# Binding an aromatic surface with a charged rim

The site on this DUF1036 domain-containing protein from Nonomuraea fuscirosea poses a mixed chemical problem. A binder must cover exposed aromatic rings while accommodating both acidic and basic side chains, along with loop backbone that would otherwise hydrogen-bond to water. All structures and binding effects here are computed predictions, not laboratory measurements.

Target sequence: MTLWLANRTSSRVAAAITFADRSLCGGEGGDYHVRGWWNIDPGVRIQVDSRDLADVGRFWYSHGHSVTGETAPSGFQYACPPQRFDRCWLIWSSDGIPRFFKEHVVTGDDLTIDFTQAG

Starting binder: QSAKHEALIDELFALSEKYGVDRPYRFIKKKLDLDEDNRRFLHLGFLSIANPGQAKEARAMLRKLPANVGPEVRKAAREFKAYAKAHN

Computed backbone of the complex, before any changes:
Amino acid sequence: MTLWLANRTSSRVAAAITFADRSLCGGEGGDYHVRGWWNIDPGVRIQVDSRDLADVGRFWYSHGHSVTGETAPSGFQYACPPQRFDRCWLIWSSDGIPRFFKEHVVTGDDLTIDFTQAG
Amino acid sequence: QSAKHEALIDELFALSEKYGVDRPYRFIKKKLDLDEDNRRFLHLGFLSIANPGQAKEARAMLRKLPANVGPEVRKAAREFKAYAKAHN
Repeated sequence: MTLWLANRTSSRVAAAITFADRSLCGGEGGDYHVRGWWNIDPGVRIQVDSRDLADVGRFWYSHGHSVTGETAPSGFQYACPPQRFDRCWLIWSSDGIPRFFKEHVVTGDDLTIDFTQAG
Repeated sequence: QSAKHEALIDELFALSEKYGVDRPYRFIKKKLDLDEDNRRFLHLGFLSIANPGQAKEARAMLRKLPANVGPEVRKAAREFKAYAKAHN
């Protein structure tokens, strides 16, 4: 049971993922853990989490962007730094660029998040 | 109860403007034992208050809090307001 990211665009995608983490992040603003960046070449599929997704939480969030812009420029925003990050998803951070995150509801054992062309 | 719920949302915006988003959110979250759905609505609601241009999204998310949760959030918001006045 795993989480996969698949780049179905013609450009390299930088991706970020958010997931529930009350044990690490429950005392801070969000109850959520956010990680980036995975750089995924066109046509490539990578595994980014090997856990049983239902044991982690029902709601997972993803962001992707390329040289042509964000793959899903809608939803809520979180400021992401340009460098690799692994932190609690605080309500606000002044050290990054606002990026759109798309919600995914876990309904099975595995989830593949497809990054497609905006538009 | 729609009018009471909209008044609560307006108050959460006002508290966030006055004290920053983080302080009222942390205080209110700490006072409540919300299930996963309601924690999500509260978190994304406050996150969207913090983002310029996302007020519509914030209100939409906070409107998803059920009628039986609204009074608890309202009480926690009043307690935060009293706490903030006493400590600043």

The binder lays helix 3 across the aromatic surface, while helix 2 meets a glycine-rich target loop. Each trial mutates the baseline, the best binder so far.

## The charged rim and aromatic center

Trial 1 combines K29Q, D37R and R39I. Binder K29 and D37 form salt bridges with target D31 and R58, respectively, while binder R39 lies against the like-charged target R22. Predicted affinity is far lower, and the binder cannot be placed reliably. Losing the bridges and facing target R58 with another arginine probably outweighs any relief from repulsion.

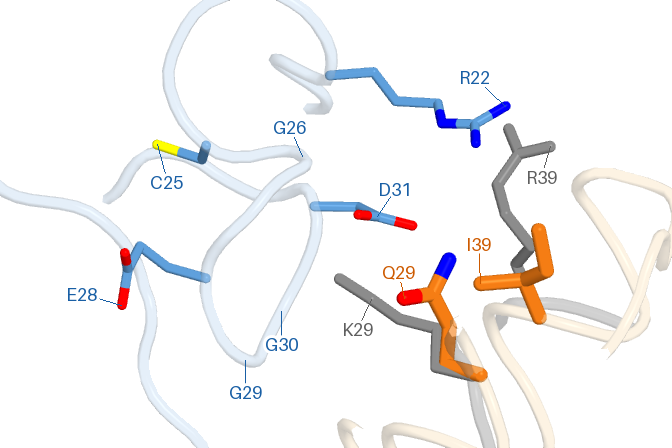
K29Q and R39I are overlaid on the earlier pose, with old side chains gray, new ones orange and target residues, including R22, G26 and D31, blue. Throughout, dashed lines are the polar contacts of just the one model drawn; the description keeps to bonds found in a majority of the models.

Trial 2 makes K29N, D37Q and Q54L. Besides the same salt bridges, this involves binder Q54, which hydrogen-bonds to the backbone of target G75 and Q77. The set is expected to reduce affinity sharply. No dependable complex emerges, plausibly because amides lack the charge for salt bridges and leucine's side chain cannot hydrogen-bond.

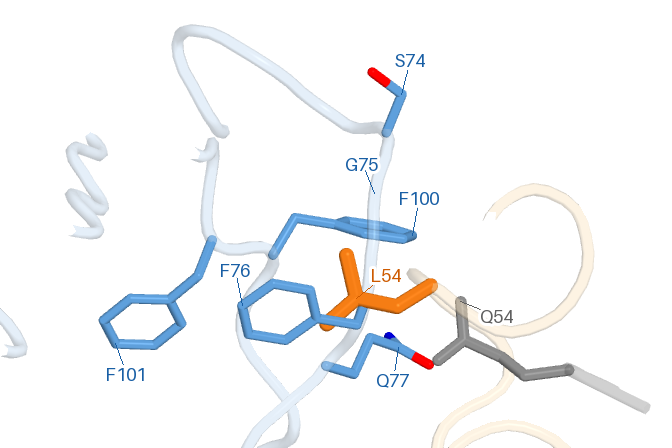
Q54L is overlaid on the earlier pose near target G75, F76 and Q77.

In trial 3, the mutations are D37N, H43R and L44W. Binder D37 pairs with target R58, H43 rests on target Y32 and W89, and L44 meets target Y61 and F76. Predicted affinity drops steeply, leaving the binding mode uncertain. Larger side chains may crowd the rings, compounding the loss of a charge pair.

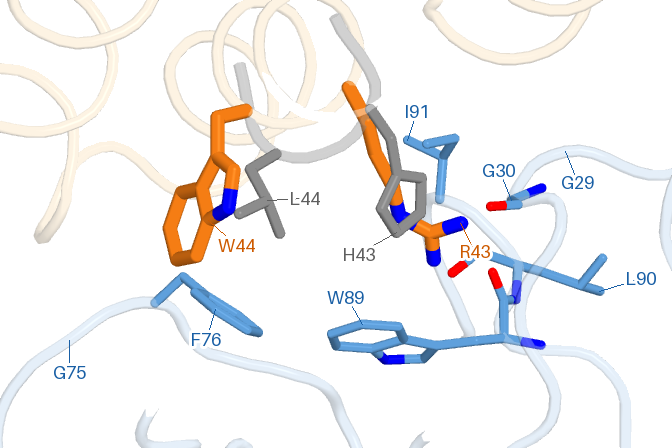
H43R and L44W are superimposed on the earlier pose beside target F76 and W89.

Trial 4 pairs R40D with L47N. Binder R40 touches target F59 and forms a salt bridge with target E103, while L47 covers target F76 and W89. Affinity is predicted to be much lower, with no trustworthy placement. Aspartate probably repels the glutamate, and asparagine is a poor substitute for a nonpolar contact.

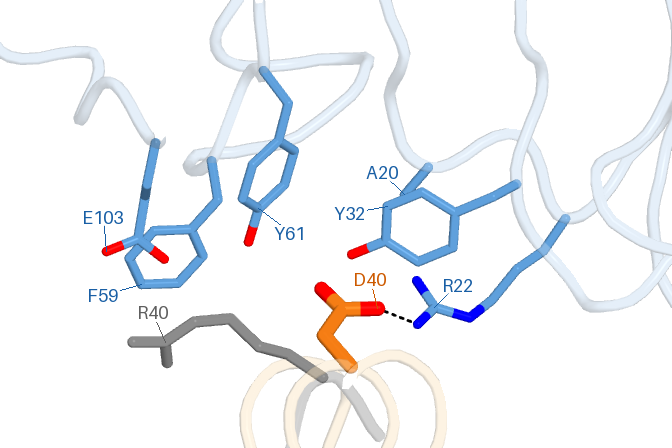
R40D is shown with target F59, Y61 and E103.

Trial 5 introduces R39E, R40K and P52G. The binder arginines meet target R22 and E103, respectively, and the proline grazes target Q77. A large reduction in affinity is expected, and the model settles on no clear arrangement. The new charges look compatible, so arginine's shape or proline's rigidity may matter, though the contacts cannot decide this.

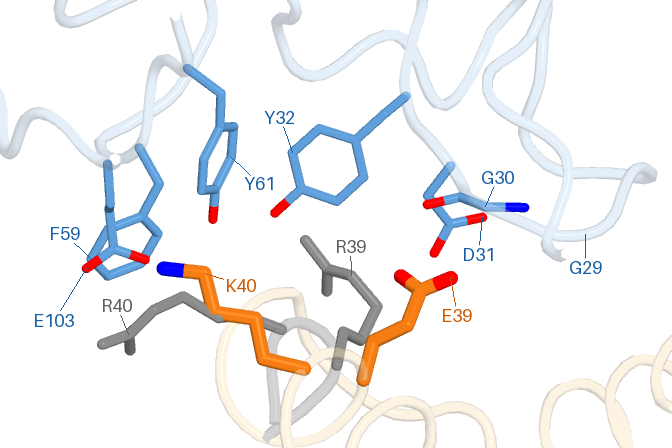
R40K and R39E are overlaid on the earlier pose near target Y32, F59 and E103.

Trial 6 tests L44Y, L47W and N51Y. Both binder leucines contact target F76, and N51 hydrogen-bonds to the backbone of target Q77. Predicted affinity falls far below the baseline, without a reliable bound structure. An aromatic surface need not favor aromatic partners: these rings may simply be too bulky.

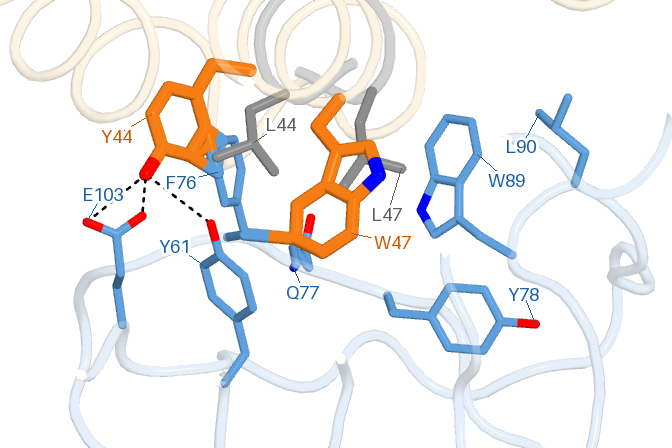
L44Y and L47W appear with target Y61, F76 and W89.

## The flanking helices

Trial 7 applies D22N, S48G and P71E to the still unchanged starting binder. Its D22 and P71 have no persistent target partner, and S48 only brushes target F76. Predicted affinity is higher, and this becomes the baseline.

Binder N22 now grazes target L90, I91 and W92, G48 stays marginal, and E71 makes no lasting contact. Elsewhere, binder R26 and K29 reach target G29, and binder L47 reaches target Q77. Removing a charge beside a nonpolar loop may help helix 2 settle, but no single mutation can be credited.

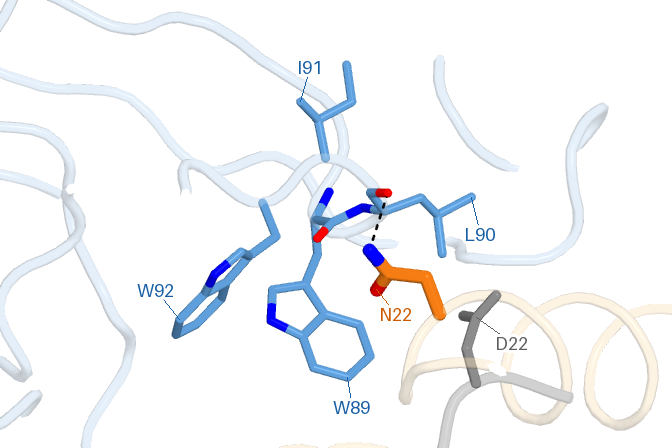
D22N is shown beside target W89, L90, I91 and W92.

Trial 8 combines K29R and M61E. Binder K29 touches target G29 and pairs with target D31, while M61 leans on target F76. Together the mutations are expected to enhance affinity, and both join the baseline.

Binder R29 keeps the salt bridge and hydrogen-bonds to the backbone of target G26 and G27, despite lying near target R22. Binder E61 still meets target F76, binder H43 gains target Y78, and binder R26 leaves target G29. Arginine's broad hydrogen-bonding group plausibly suits the exposed backbone, although M61E may also contribute.

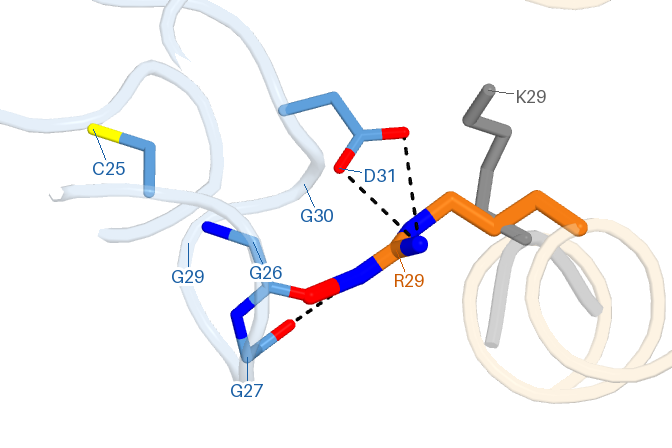
K29R is shown with target G26, G27 and D31.

## Backbone contacts and the periphery

Trial 9 makes R39A and N51L. Binder R39 adjoins target R22, and N51 bonds to the backbone of target Q77. Predicted affinity is much lower, and no convincing complex forms. The missing hydrogen bond is a plausible cause, and the arginine may offer useful packing despite its charge.

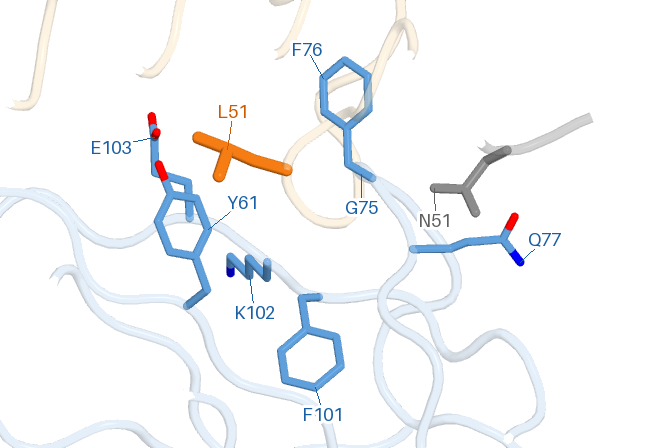
N51L is superimposed on the earlier pose near target F76 and Q77.

In trial 10, the mutations are Y25V, E36K and Q54M. The original residues hydrogen-bond to the target backbone at G30, R58 and G75/Q77, respectively. The combination is expected to reduce affinity greatly, and the binder's position is unresolved. Probably none of the replacements can reproduce those bonds, and lysine may repel target R58.

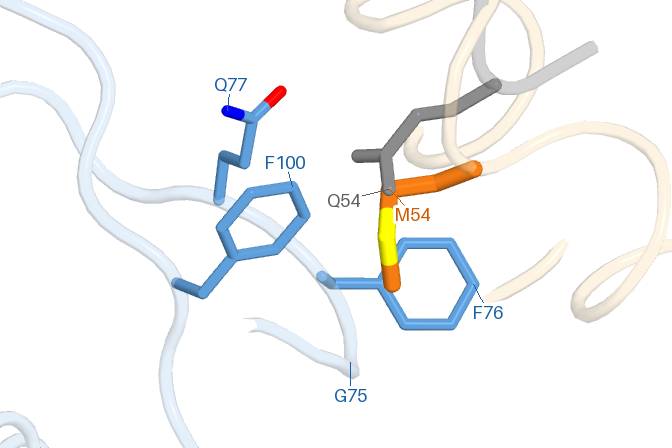
Q54M is overlaid on the earlier pose beside target G75, F76 and Q77.

Trial 11 introduces K18E, P24V and K85E at binder positions without sustained target contact. Predicted affinity plunges, with no secure placement. Contacts do not explain this; altered overall charge or a changed shape in helix 2 might.

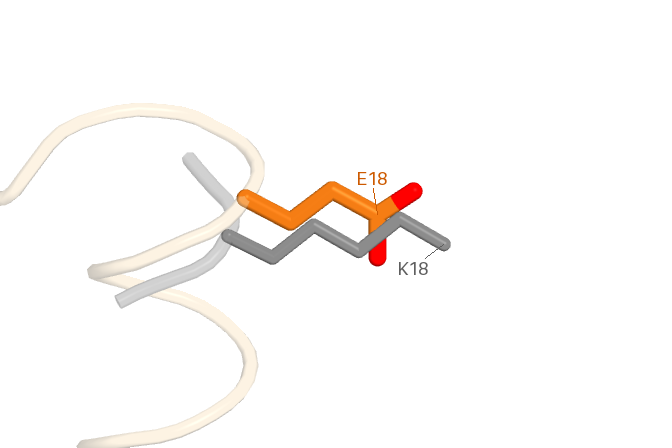
K18E is overlaid on the earlier pose, with no target residue close enough to draw.

Trial 12 tests Y25L, R26K and D37E. Binder Y25 bonds to target G30 and covers target W89 and L90, while R26 and D37 form salt bridges with target E28 and R58. Affinity is predicted to fall sharply, and the bound geometry is uncertain. Since every charge is preserved, side-chain reach and hydrogen-bond geometry probably matter too.

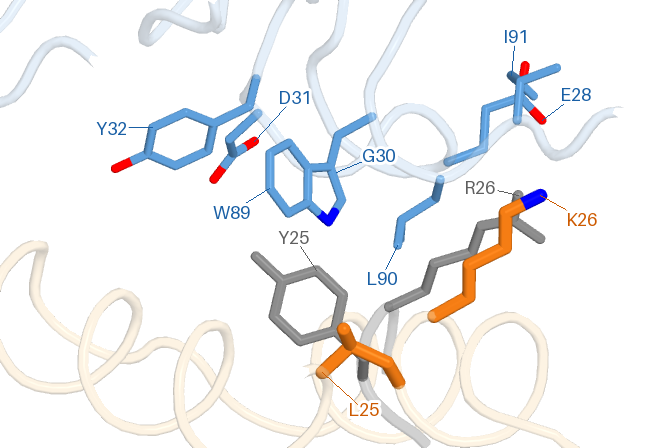
Y25L and R26K appear with target E28, G30, W89 and L90.

## The nonpolar loop and neighboring rings

Trial 13 pairs N22R with E61Y. Binder N22 rests against target L90, and E61 against target F76. Predicted affinity is lower.

Both contacts persist, and the new arginine also reaches target E28. Binder Y25 shifts its hydrogen bond from target G30 to D31 and leaves target W89, while binder R26 shifts its backbone partner from target E28 to G27. This rearrangement may cost more than the added contact returns.

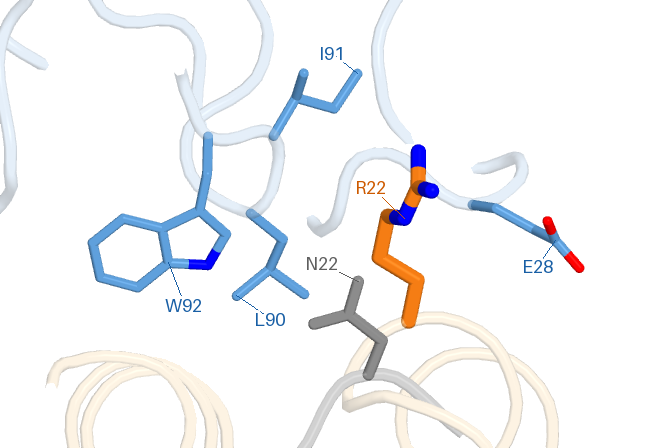
N22R is shown with target E28, L90, I91 and W92.

Trial 14 combines H43I, G48L and N51H. Binder H43 sits among target Y32, Y78 and W89, hydrogen-bonding to Y78; binder G48 skims target F76, and N51 bonds to target Q77. A large loss of affinity is predicted.

The binder shifts. Its H51 keeps the backbone bond, but I43 and L48 find no stable partner, and Y25 and R26 lose some contacts. Losing histidine's fit, or adding bulk in place of glycine, may unseat helix 3.

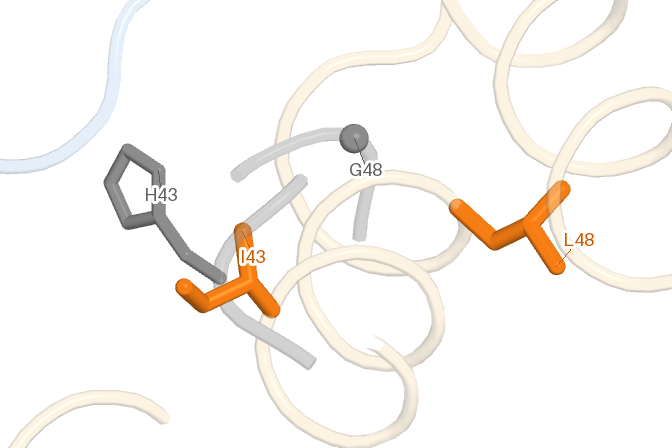
H43I and G48L are shown with the old binder laid onto the new pose and no target residue close enough to draw.

Trial 15 makes H43R and N51Y, replacing the binder histidine among the target rings and the asparagine at target Q77. These are expected to reduce affinity severely, and no well-defined complex results. Both replacements may be too large, consistent with trials 3 and 6, though neither is tested alone.

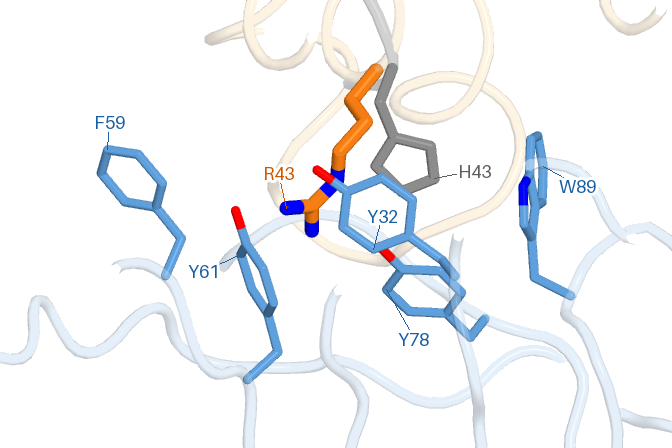
H43R is overlaid on the earlier pose among target Y32, Y78 and W89.

Trial 16 introduces A3E, N22R and L47V. Binder A3 has no regular partner, N22 touches target L90, and L47 spans target F76, Y78 and W89. Predicted affinity is far lower.

Binder E3 remains unengaged, the new arginine meets target L90 and I91, and V47 trades target Y78 for L90. Binder H43 gains a bond to the backbone of target G30, while binder Y25 and R26 rearrange as in trial 13. The shared N22R may drive that rearrangement, with the shorter valine perhaps adding a packing penalty.

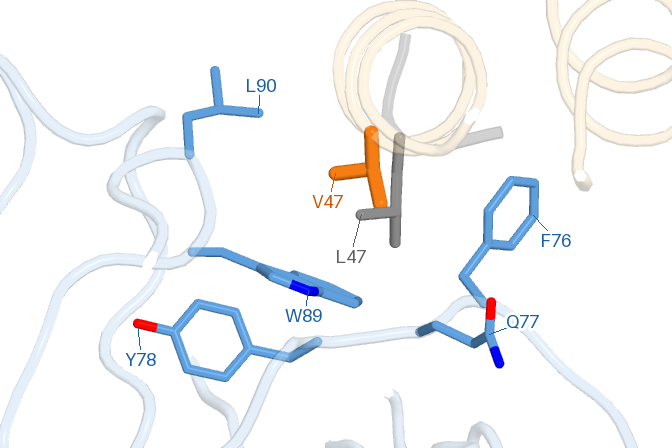
L47V appears with target F76, Y78, W89 and L90.

## The whole interface

The best design comes from trial 8 and carries D22N, K29R, S48G, M61E and P71E. Its predicted affinity is far higher than the starting binder's, and its interface is modelled with confidence.

Final binder: QSAKHEALIDELFALSEKYGVNRPYRFIRKKLDLDEDNRRFLHLGFLGIANPGQAKEARAELRKLPANVGEEVRKAAREFKAYAKAHN

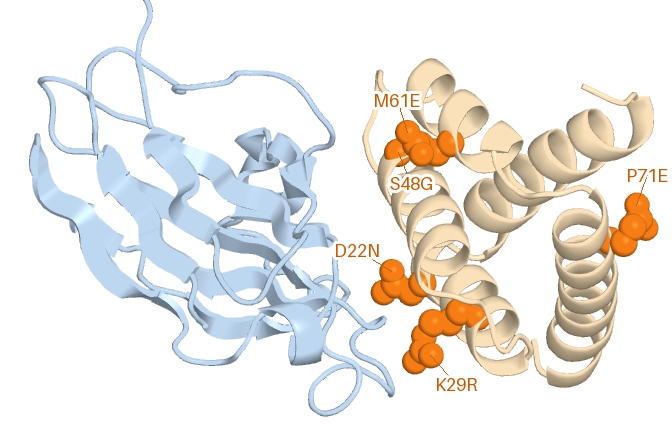
The final complex shows the target in pale blue and the binder in pale orange, with side chains that differ from the start as orange spheres.

At the center, the predictions favor medium-sized binder side chains against the target's rings: histidine at 43 and leucines at 44 and 47. Around them, they favor matched charges, with binder R26, R29, D37 and R40 facing target E28, D31, R58 and E103, respectively. Exposed target backbone calls for hydrogen-bonding partners, supplied by binder Y25, R26, R29, E36, N51 and Q54. At the edges, the preferred binder sets a small, neutral N22 against target L90 and E61 against target F76.

The predictions disfavor combinations that remove or reverse paired charges, enlarge or shrink the central side chains, replace backbone-binding amides with nonpolar groups, or put arginine at binder position 22. Because every trial changes several residues, these preferences are firmer for the combinations than for any single position.